# Side-chain swaps in a nanobody against a MarR-family regulator

The target was a MarR-family transcriptional regulator from Haloarculaceae, possibly a single domain of the full protein.

Target sequence: MNEVDDSILEFFASQDESLVLSPALVWYNLHDQLELIDKSHETVARRMRKLSKRGLLEKVNDGKGYYALTQKGRDYLEGDLEADDLRLSDE

The site lay across several helices and their adjoining loops. The binder was a 113-residue nanobody, whose three variable loops are called CDR1, CDR2 and CDR3.

Starting binder: DVQLQASGGGSVQAGGSLRLSCVASQNNIRLYLAGWYRQVPGSQRERVALILGGRTKYAGSVEGRFTISRDNAKNSIYLQMNNLKPEDSAVYYCRAYHRGQYWGQGTQVTVSS

Computed backbone of the complex, before any changes:
């Protein structure tokens, strides 16, 4: 987990629960509209795939590249996850 | 629903400081994305500062003078304004996102030369 991962999850958590977002829209908002990250679109997309493999995001609609925040992702942001749930050794 | 209460405005001479506060009405919420905006009569509201988690961004005109911060335990967002200038005079509004977006009522800041 790194700062970009936290920013992605925090951005999702600030939105309506029902919203799904593509990596392009997440990047556009964080990079261009809010100017809060300096990472590339490709970096954001790669981190979102990794967050999905960890269960913090979930894919919606089969391979369309749409993501939603999971309850596990919300629990992570609130500090309610145990170490085994995060597999922090991947950092 | 969430209501935001902004306070801390007032009158100060140039070079002075003020601290604005914005408190959310609901406990146990996290204000991951929040910000401060200001508006002079006849102009559009402008973004002054944003916070997302530990990241911050400032308008160029206030960078180095203003600091946004967040206290999750108090459901509050702050704007520390130092070295105030007459150009900083405006109504200041907080904005926060928690399953939707919300605005606070404005608080007037007046800086005299």

Residues are numbered sequentially along each chain, without an antibody numbering scheme. All structures and binding effects here were model predictions, and experiments might show something different. Each trial made one or more swaps in the reference, meaning the best design up to that point.

## Trial 1: R30T and Y32Q

In the binder's CDR1, R30 lay against target E78 and hydrogen-bonded to its backbone, while Y32 rested on target E10, A13 and L77. Predicted binding was impaired in the R30T/Y32Q variant, and the starting design remained the reference. The variant could not be placed reliably on the target. Both side chains had become smaller, which may have cost contact, but their effects could not be separated.

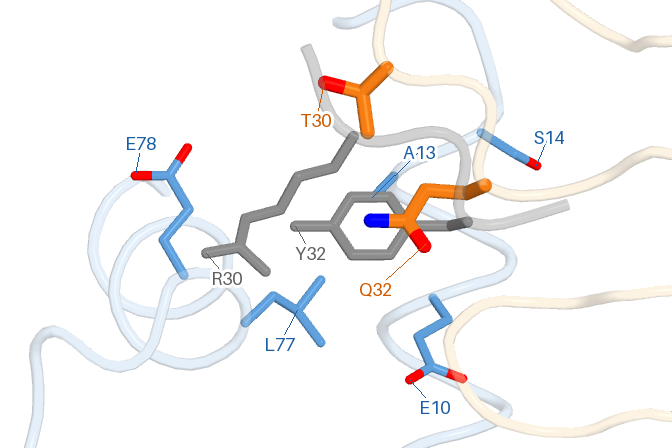
Binder swaps R30T and Y32Q, with old side chains in gray, new ones in orange, and target E10, A13, S14, L77 and E78 in blue. These views use one predicted model apiece and draw its polar contacts as dashes; the text goes by what most predictions agree on, which may be fewer bonds.

## Trial 2: Y32R

Y32R replaced the ring lying on target E10, A13 and L77 with a positive side chain. The variant was predicted to keep about the same affinity and was not adopted. The arginine formed salt bridges with target E10 and E78 and touched A13 and S14, while binder R30 lost its hydrogen bond. The new charge pairs may simply have offset the contacts given up.

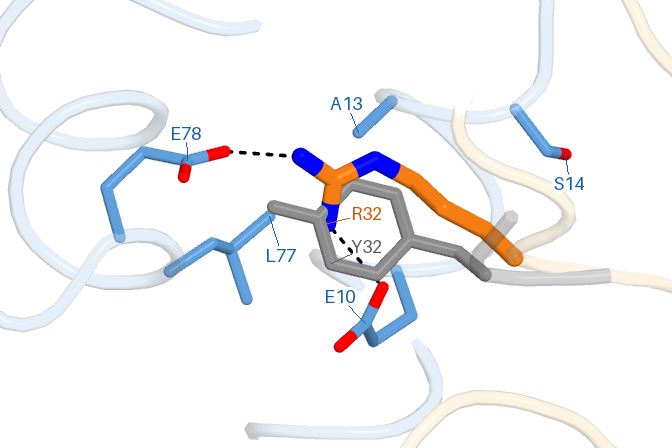
Binder swap Y32R beside target E10, A13, S14, L77 and E78.

## Trial 3: K57Y

Binder K57, in CDR2, lay against target E35 and formed a salt bridge with it. K57Y amounted to a large downgrade in modelled binding and was dropped. No dependable pose emerged. Tyrosine carries no positive charge, so loss of the salt bridge was a plausible cause.

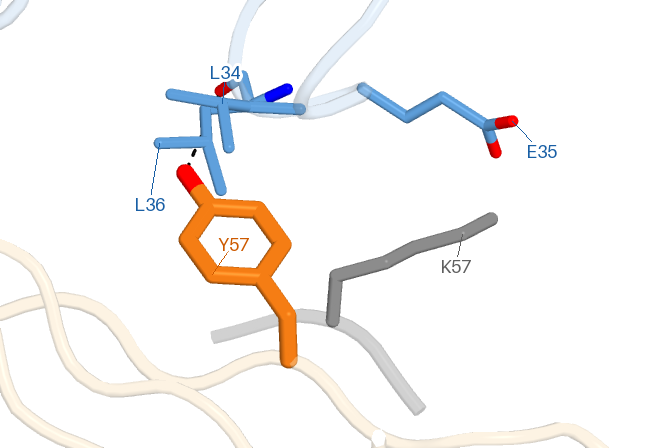
Binder swap K57Y near target L34, E35 and L36.

## Trial 4: G53S and Y97D

Binder G53, in CDR2, only grazed target E10, and binder Y97, in CDR3, rested on target S14. Carrying G53S and Y97D, the modelled complex appeared far more stable, and this design became the reference.

Binder S53 packed against target D6, S7 and E10, with a backbone hydrogen bond to E10. Binder D97, L33 and R99 each gained a backbone hydrogen bond to target S14, and framework R70 formed a salt bridge with target E10. Binder R30 let go of target E78. The nanobody seemed to have settled more closely along the target's first helix, although neither swap could be credited alone.

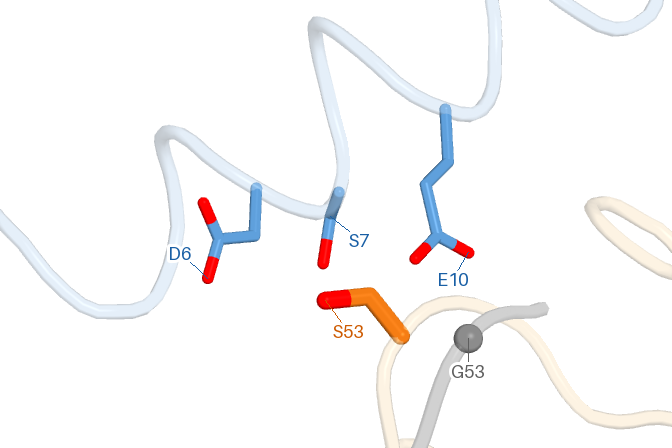
Binder swap G53S beside target D6, S7 and E10.

## Trial 5: L33F and D97H

Binder L33 and D97 both made backbone hydrogen bonds to target S14, and L33 also touched target L34. Together, L33F and D97H yielded a much looser predicted binder, which was discarded. Its position on the target was uncertain. Either ring might have crowded the close approach to target S14.

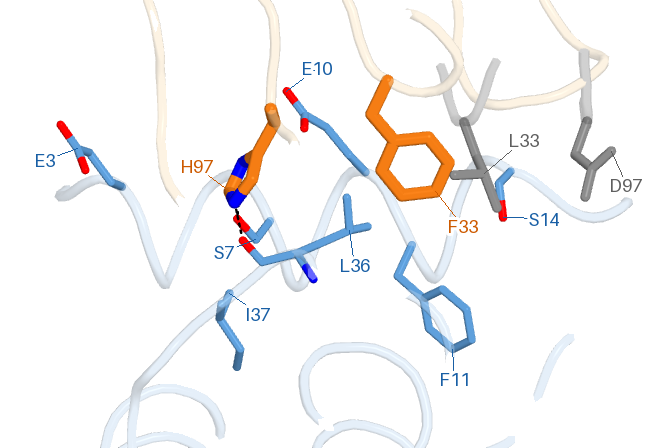
Binder swaps L33F and D97H, with target residues including E10, F11, S14 and L36.

## Trial 6: L52A and D97Y

L52A shortened a binder leucine nestled among target S7, E10, F11 and L36, while D97Y restored tyrosine at a position touching target S14. The variant was expected to associate much less readily than the reference, which stayed in place. There was no trustworthy pose to inspect. Alanine may have left a hollow at the interface, though the returning tyrosine could also have contributed.

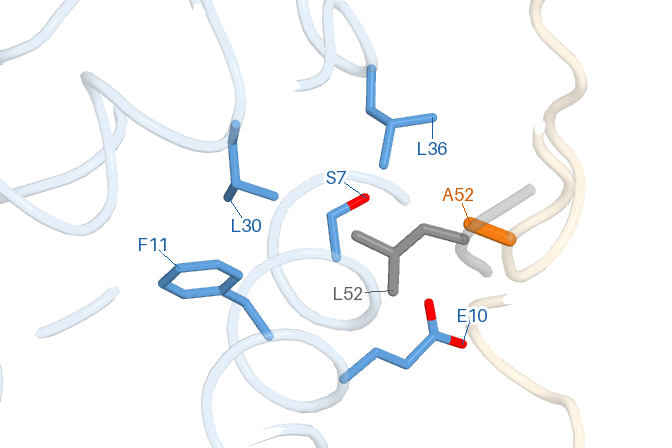
Binder swap L52A among target S7, E10, F11, L30 and L36.

## Trial 7: R55Y

Binder R55, in CDR2, formed a salt bridge with target E3, hydrogen-bonded to S7 and touched L36 and I37. In terms of predicted binding, the R55Y variant was improved, and it became the reference.

The tyrosine lay across target E3, V4, S7, L36 and I37. Covering this partly nonpolar patch with a broad ring apparently outweighed losing the arginine's polar bonds, as well as the hydrogen bond from binder L33 to target S14. Exposed salt bridges often contribute little because water competes for both charges.

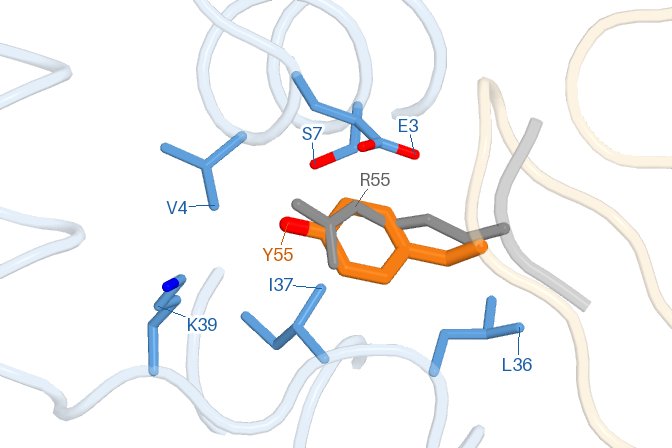
Binder swap R55Y with target E3, V4, S7, L36, I37 and K39.

## Trial 8: L50I

Binder L50, in CDR2, touched target L34. The L50I variant roughly kept its computed affinity, so the reference was retained. Isoleucine reached target L36 as well as L34, but exchanging two similar hydrophobic side chains evidently added little by itself.

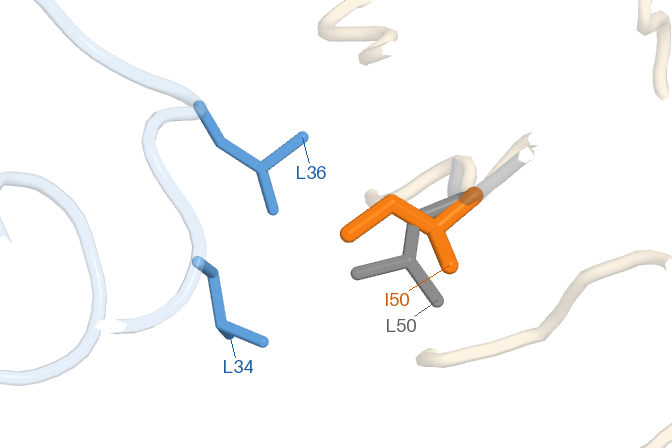
Binder swap L50I beside target L34 and L36.

## Trial 9: L52H

L52H put a polar ring where the binder's leucine met target S7, E10, F11 and L36. It was a severe downgrade to predicted binding and was not kept.

Histidine retained those neighbours, reached target L30 and hydrogen-bonded to both the side chain and backbone of S7. However, binder S53 lost contact with target D6, and binder Y55 with target V4. The new bonds probably could not repay the cost of burying a polar group and disturbing the surrounding loop.

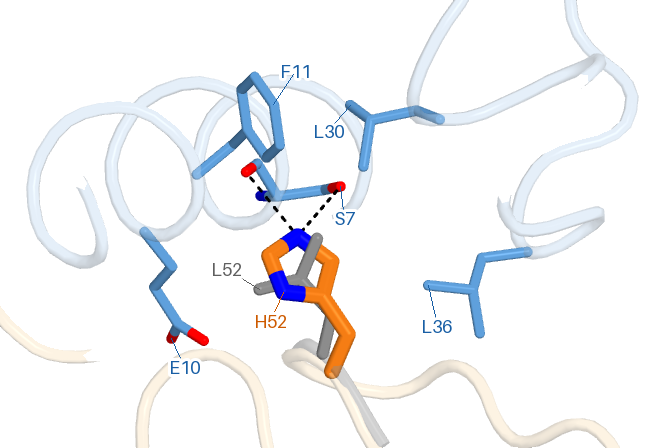
Binder swap L52H among target S7, E10, F11, L30 and L36.

## Trial 10: Y55M and D97Y

Binder Y55 covered target E3, V4, S7, L36 and I37, while D97 only brushed target S14 in this reference. With Y55M and D97Y, the computed complex appeared less stable, and the pair was dropped. Methionine kept most of the patch but missed target S7, and Y97 made only faint contact with target S14. Reduced coverage at position 55 was one possible cause, but this trial did not isolate it.

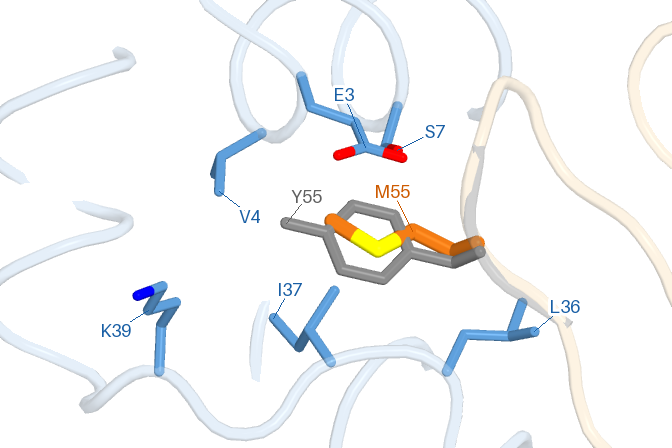
Binder swap Y55M with target E3, V4, S7, L36, I37 and K39.

## Trial 11: D97P and R99L

In CDR3, D97 grazed target S14, while R99 shared a backbone-to-backbone hydrogen bond with it and sat near the similarly charged target R74. Applying D97P and R99L yielded a looser predicted binder, leaving the reference unchanged. Proline scarcely reached target S14 and Q15, and leucine found no lasting contact. Any relief of charge repulsion was perhaps outweighed by the lost hydrogen bond, and the rigid proline may have altered the loop's shape.

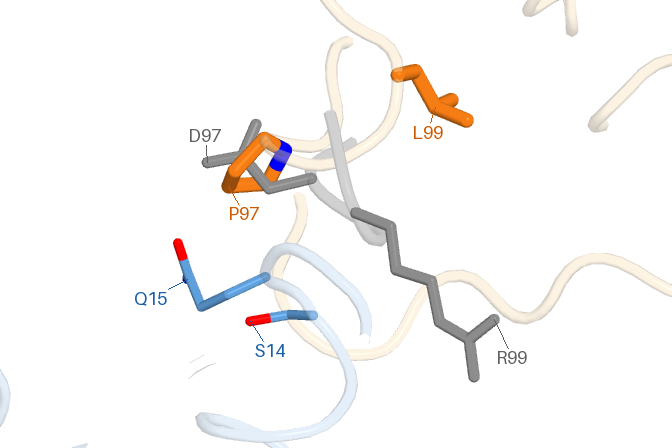
Binder swaps D97P and R99L near target S14 and Q15, with the old binder overlaid on the new pose.

## Trial 12: Y32D and L52Q

Binder Y32 rested on target E10, A13 and L77, and binder L52 on target S7, E10, F11 and L36. The Y32D/L52Q variant was predicted to associate far less readily and was set aside. No convincing arrangement of the complex was found. Aspartate could have been repelled by target E10, and glutamine may have suited the leucine's partly nonpolar surroundings poorly.

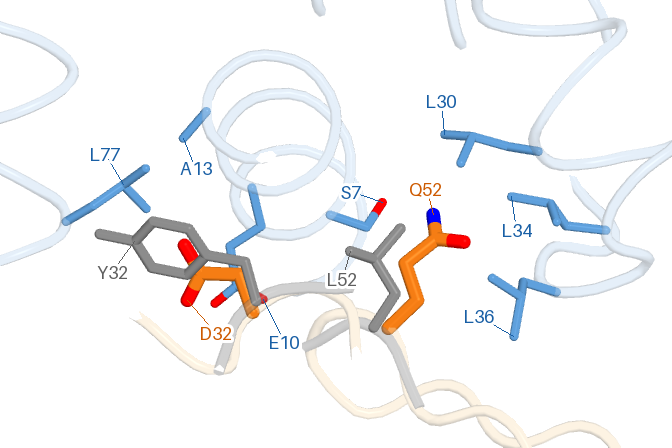
Binder swaps Y32D and L52Q overlaid on the earlier design's pose, with target residues including S7, E10, A13, L36 and L77.

## Trial 13: L33V

Binder L33 reached from CDR1 to target L34. Modelled binding was impaired by L33V, so leucine stayed. Valine touched target S14 instead of L34; binder Y32 also gained contact with S14, while binder L52 lost target F11. The shorter side chain seemed to shift the interface away from useful hydrophobic contacts.

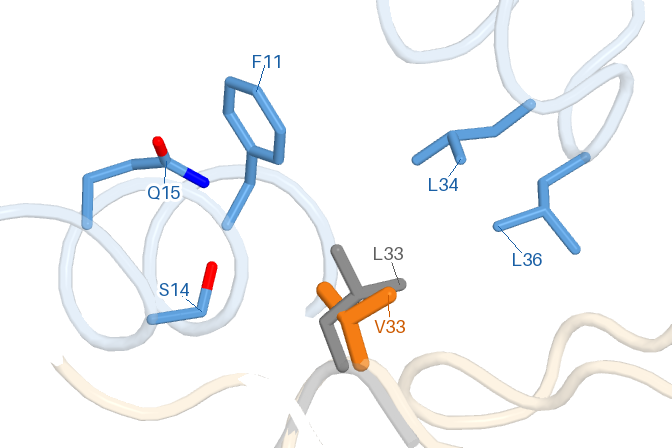
Binder swap L33V with target F11, S14, Q15, L34 and L36.

## Trial 14: G54K

Binder G54, in CDR2, made only glancing contact with target E3. The G54K variant retained about the same predicted affinity and was not carried forward. Lysine lay against target E3 and formed a salt bridge, whose benefit may have been cancelled by the costs of shedding water and restraining a flexible side chain.

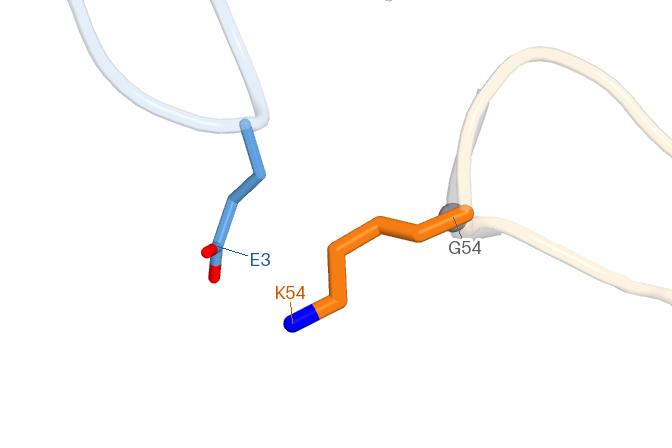
Binder swap G54K beside target E3.

## Trial 15: G54Y and R99Q

G54Y enlarged the same glycine beside target E3, and R99Q replaced the arginine that bonded to the backbone of target S14 and lay near R74. The pair was essentially neutral for computed binding, and the reference stood. Tyrosine rested on target E3, while glutamine preserved the backbone bond without the positive charge. Unless opposing effects cancelled, neither side chain change mattered much.

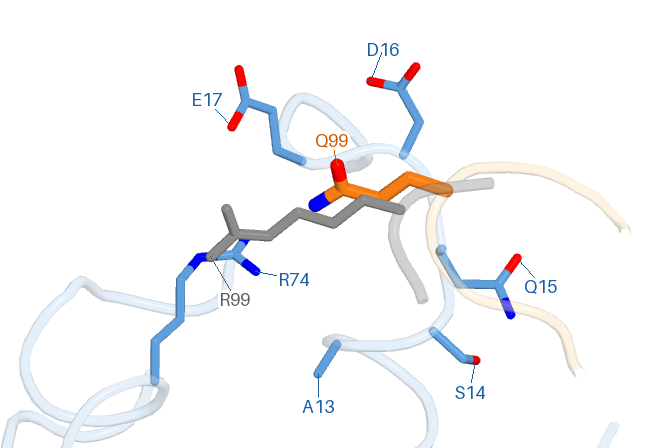
Binder swap R99Q near target residues including A13, S14, E17 and R74.

## Trial 16: L33Q

L33Q put a polar amide in place of the binder leucine touching target L34. With this swap, the predicted complex appeared far less stable, and the variant was discarded. Its contacts could not be assigned with confidence. Taken with L33V, the result suggested that this position needed both reach and nonpolar character.

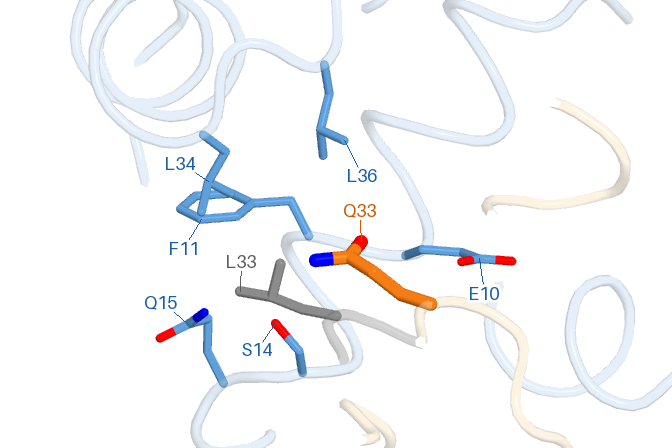
Binder swap L33Q with target E10, F11, S14, Q15, L34 and L36.

## Trial 17: L31F and L50I

Binder L31, in CDR1, had no persistent contact with the target, while binder L50 touched target L34. L31F and L50I together yielded a tighter predicted binder, which became the reference.

Isoleucine again reached target L34 and L36, and binder L33 and D97 regained their backbone hydrogen bonds to target S14. Because L50I alone had been neutral, the gain pointed to L31F or to the combination. Yet binder F31 did not engage the target steadily either, so its contacts offered no explanation. It may have helped indirectly by supporting the shape of CDR1.

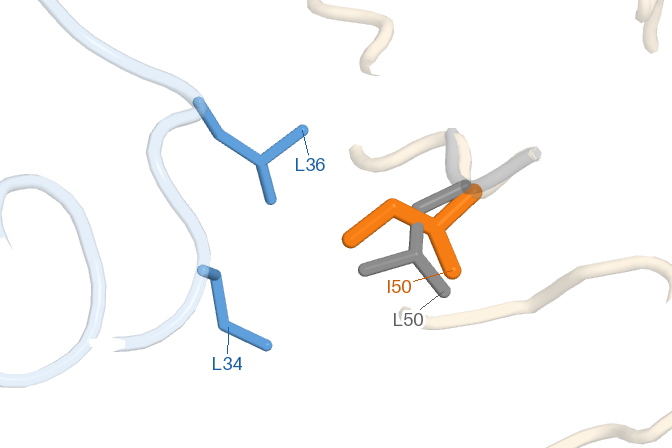
Binder swap L50I next to target L34 and L36.

## Trial 18: I50V and L52V

Binder I50 touched target L34 and L36, and binder L52 met target S7, E10, F11 and L36. The I50V/L52V variant was modelled as associating far less readily and was not adopted.

Binder V50 kept only target L36, and V52 only target S7 and L36. The backbone bonds from binder L33 and D97 to target S14 disappeared. Binder Y32 and G100 gained contacts with target S14, and binder R47 bonded to the backbone of target Q33, but these apparently could not compensate for underfilling the hydrophobic centre.

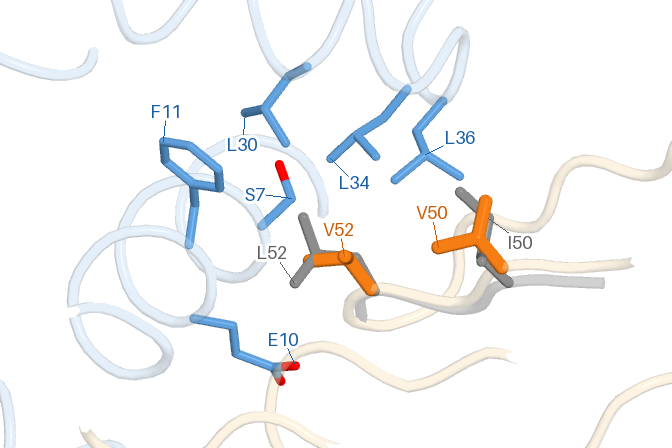
Binder swaps I50V and L52V among target S7, E10, F11, L30, L34 and L36.

## The final design

The best design came from trial 17. It carried L31F, L50I, G53S, R55Y and Y97D, had a confidently modelled interface, and was predicted to bind far better than the starting nanobody.

Final binder: DVQLQASGGGSVQAGGSLRLSCVASQNNIRFYLAGWYRQVPGSQRERVAIILSGYTKYAGSVEGRFTISRDNAKNSIYLQMNNLKPEDSAVYYCRADHRGQYWGQGTQVTVSS

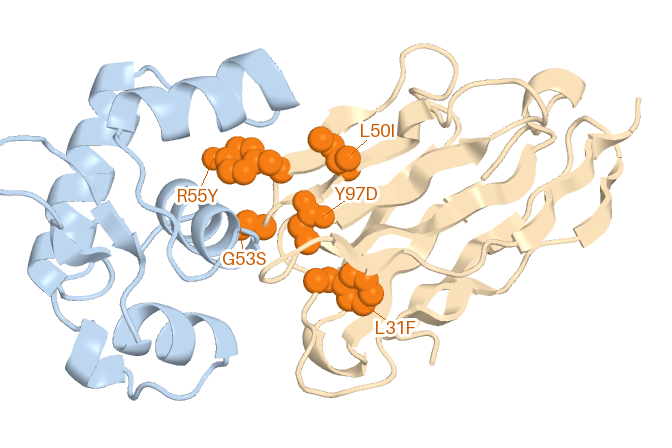
The whole final complex, with the target in pale blue, the binder in pale orange and the side chains that differ from the start as orange spheres.

## What this target wants from a binder

The predictions favored well-fitted nonpolar side chains over target F11, L34, L36 and I37. On the binder, that meant leucine at 33 and 52, isoleucine or leucine at 50, and tyrosine at 55 extending the coverage to target V4. Phenylalanine at binder 31 helped in company with I50, despite making no steady contact.

Around this centre, they favored binder K57 paired with target E35, binder R70 with target E10, and backbone hydrogen bonds along the target's first helix, especially at S14. The small polar binder residues S53 and D97 were favored as a pair. There was more freedom at binder 32, which accepted arginine, at 54, which accepted lysine, and at 99, which accepted glutamine alongside Y54.

The predictions argued against shortening the binder's central hydrophobic side chains, making 33 or 52 polar, or trading K57 for tyrosine. Although the site was acidic, adding salt bridges brought no clear gain in predicted binding, and the fit of a side chain appeared to matter more than its extra polar bonds.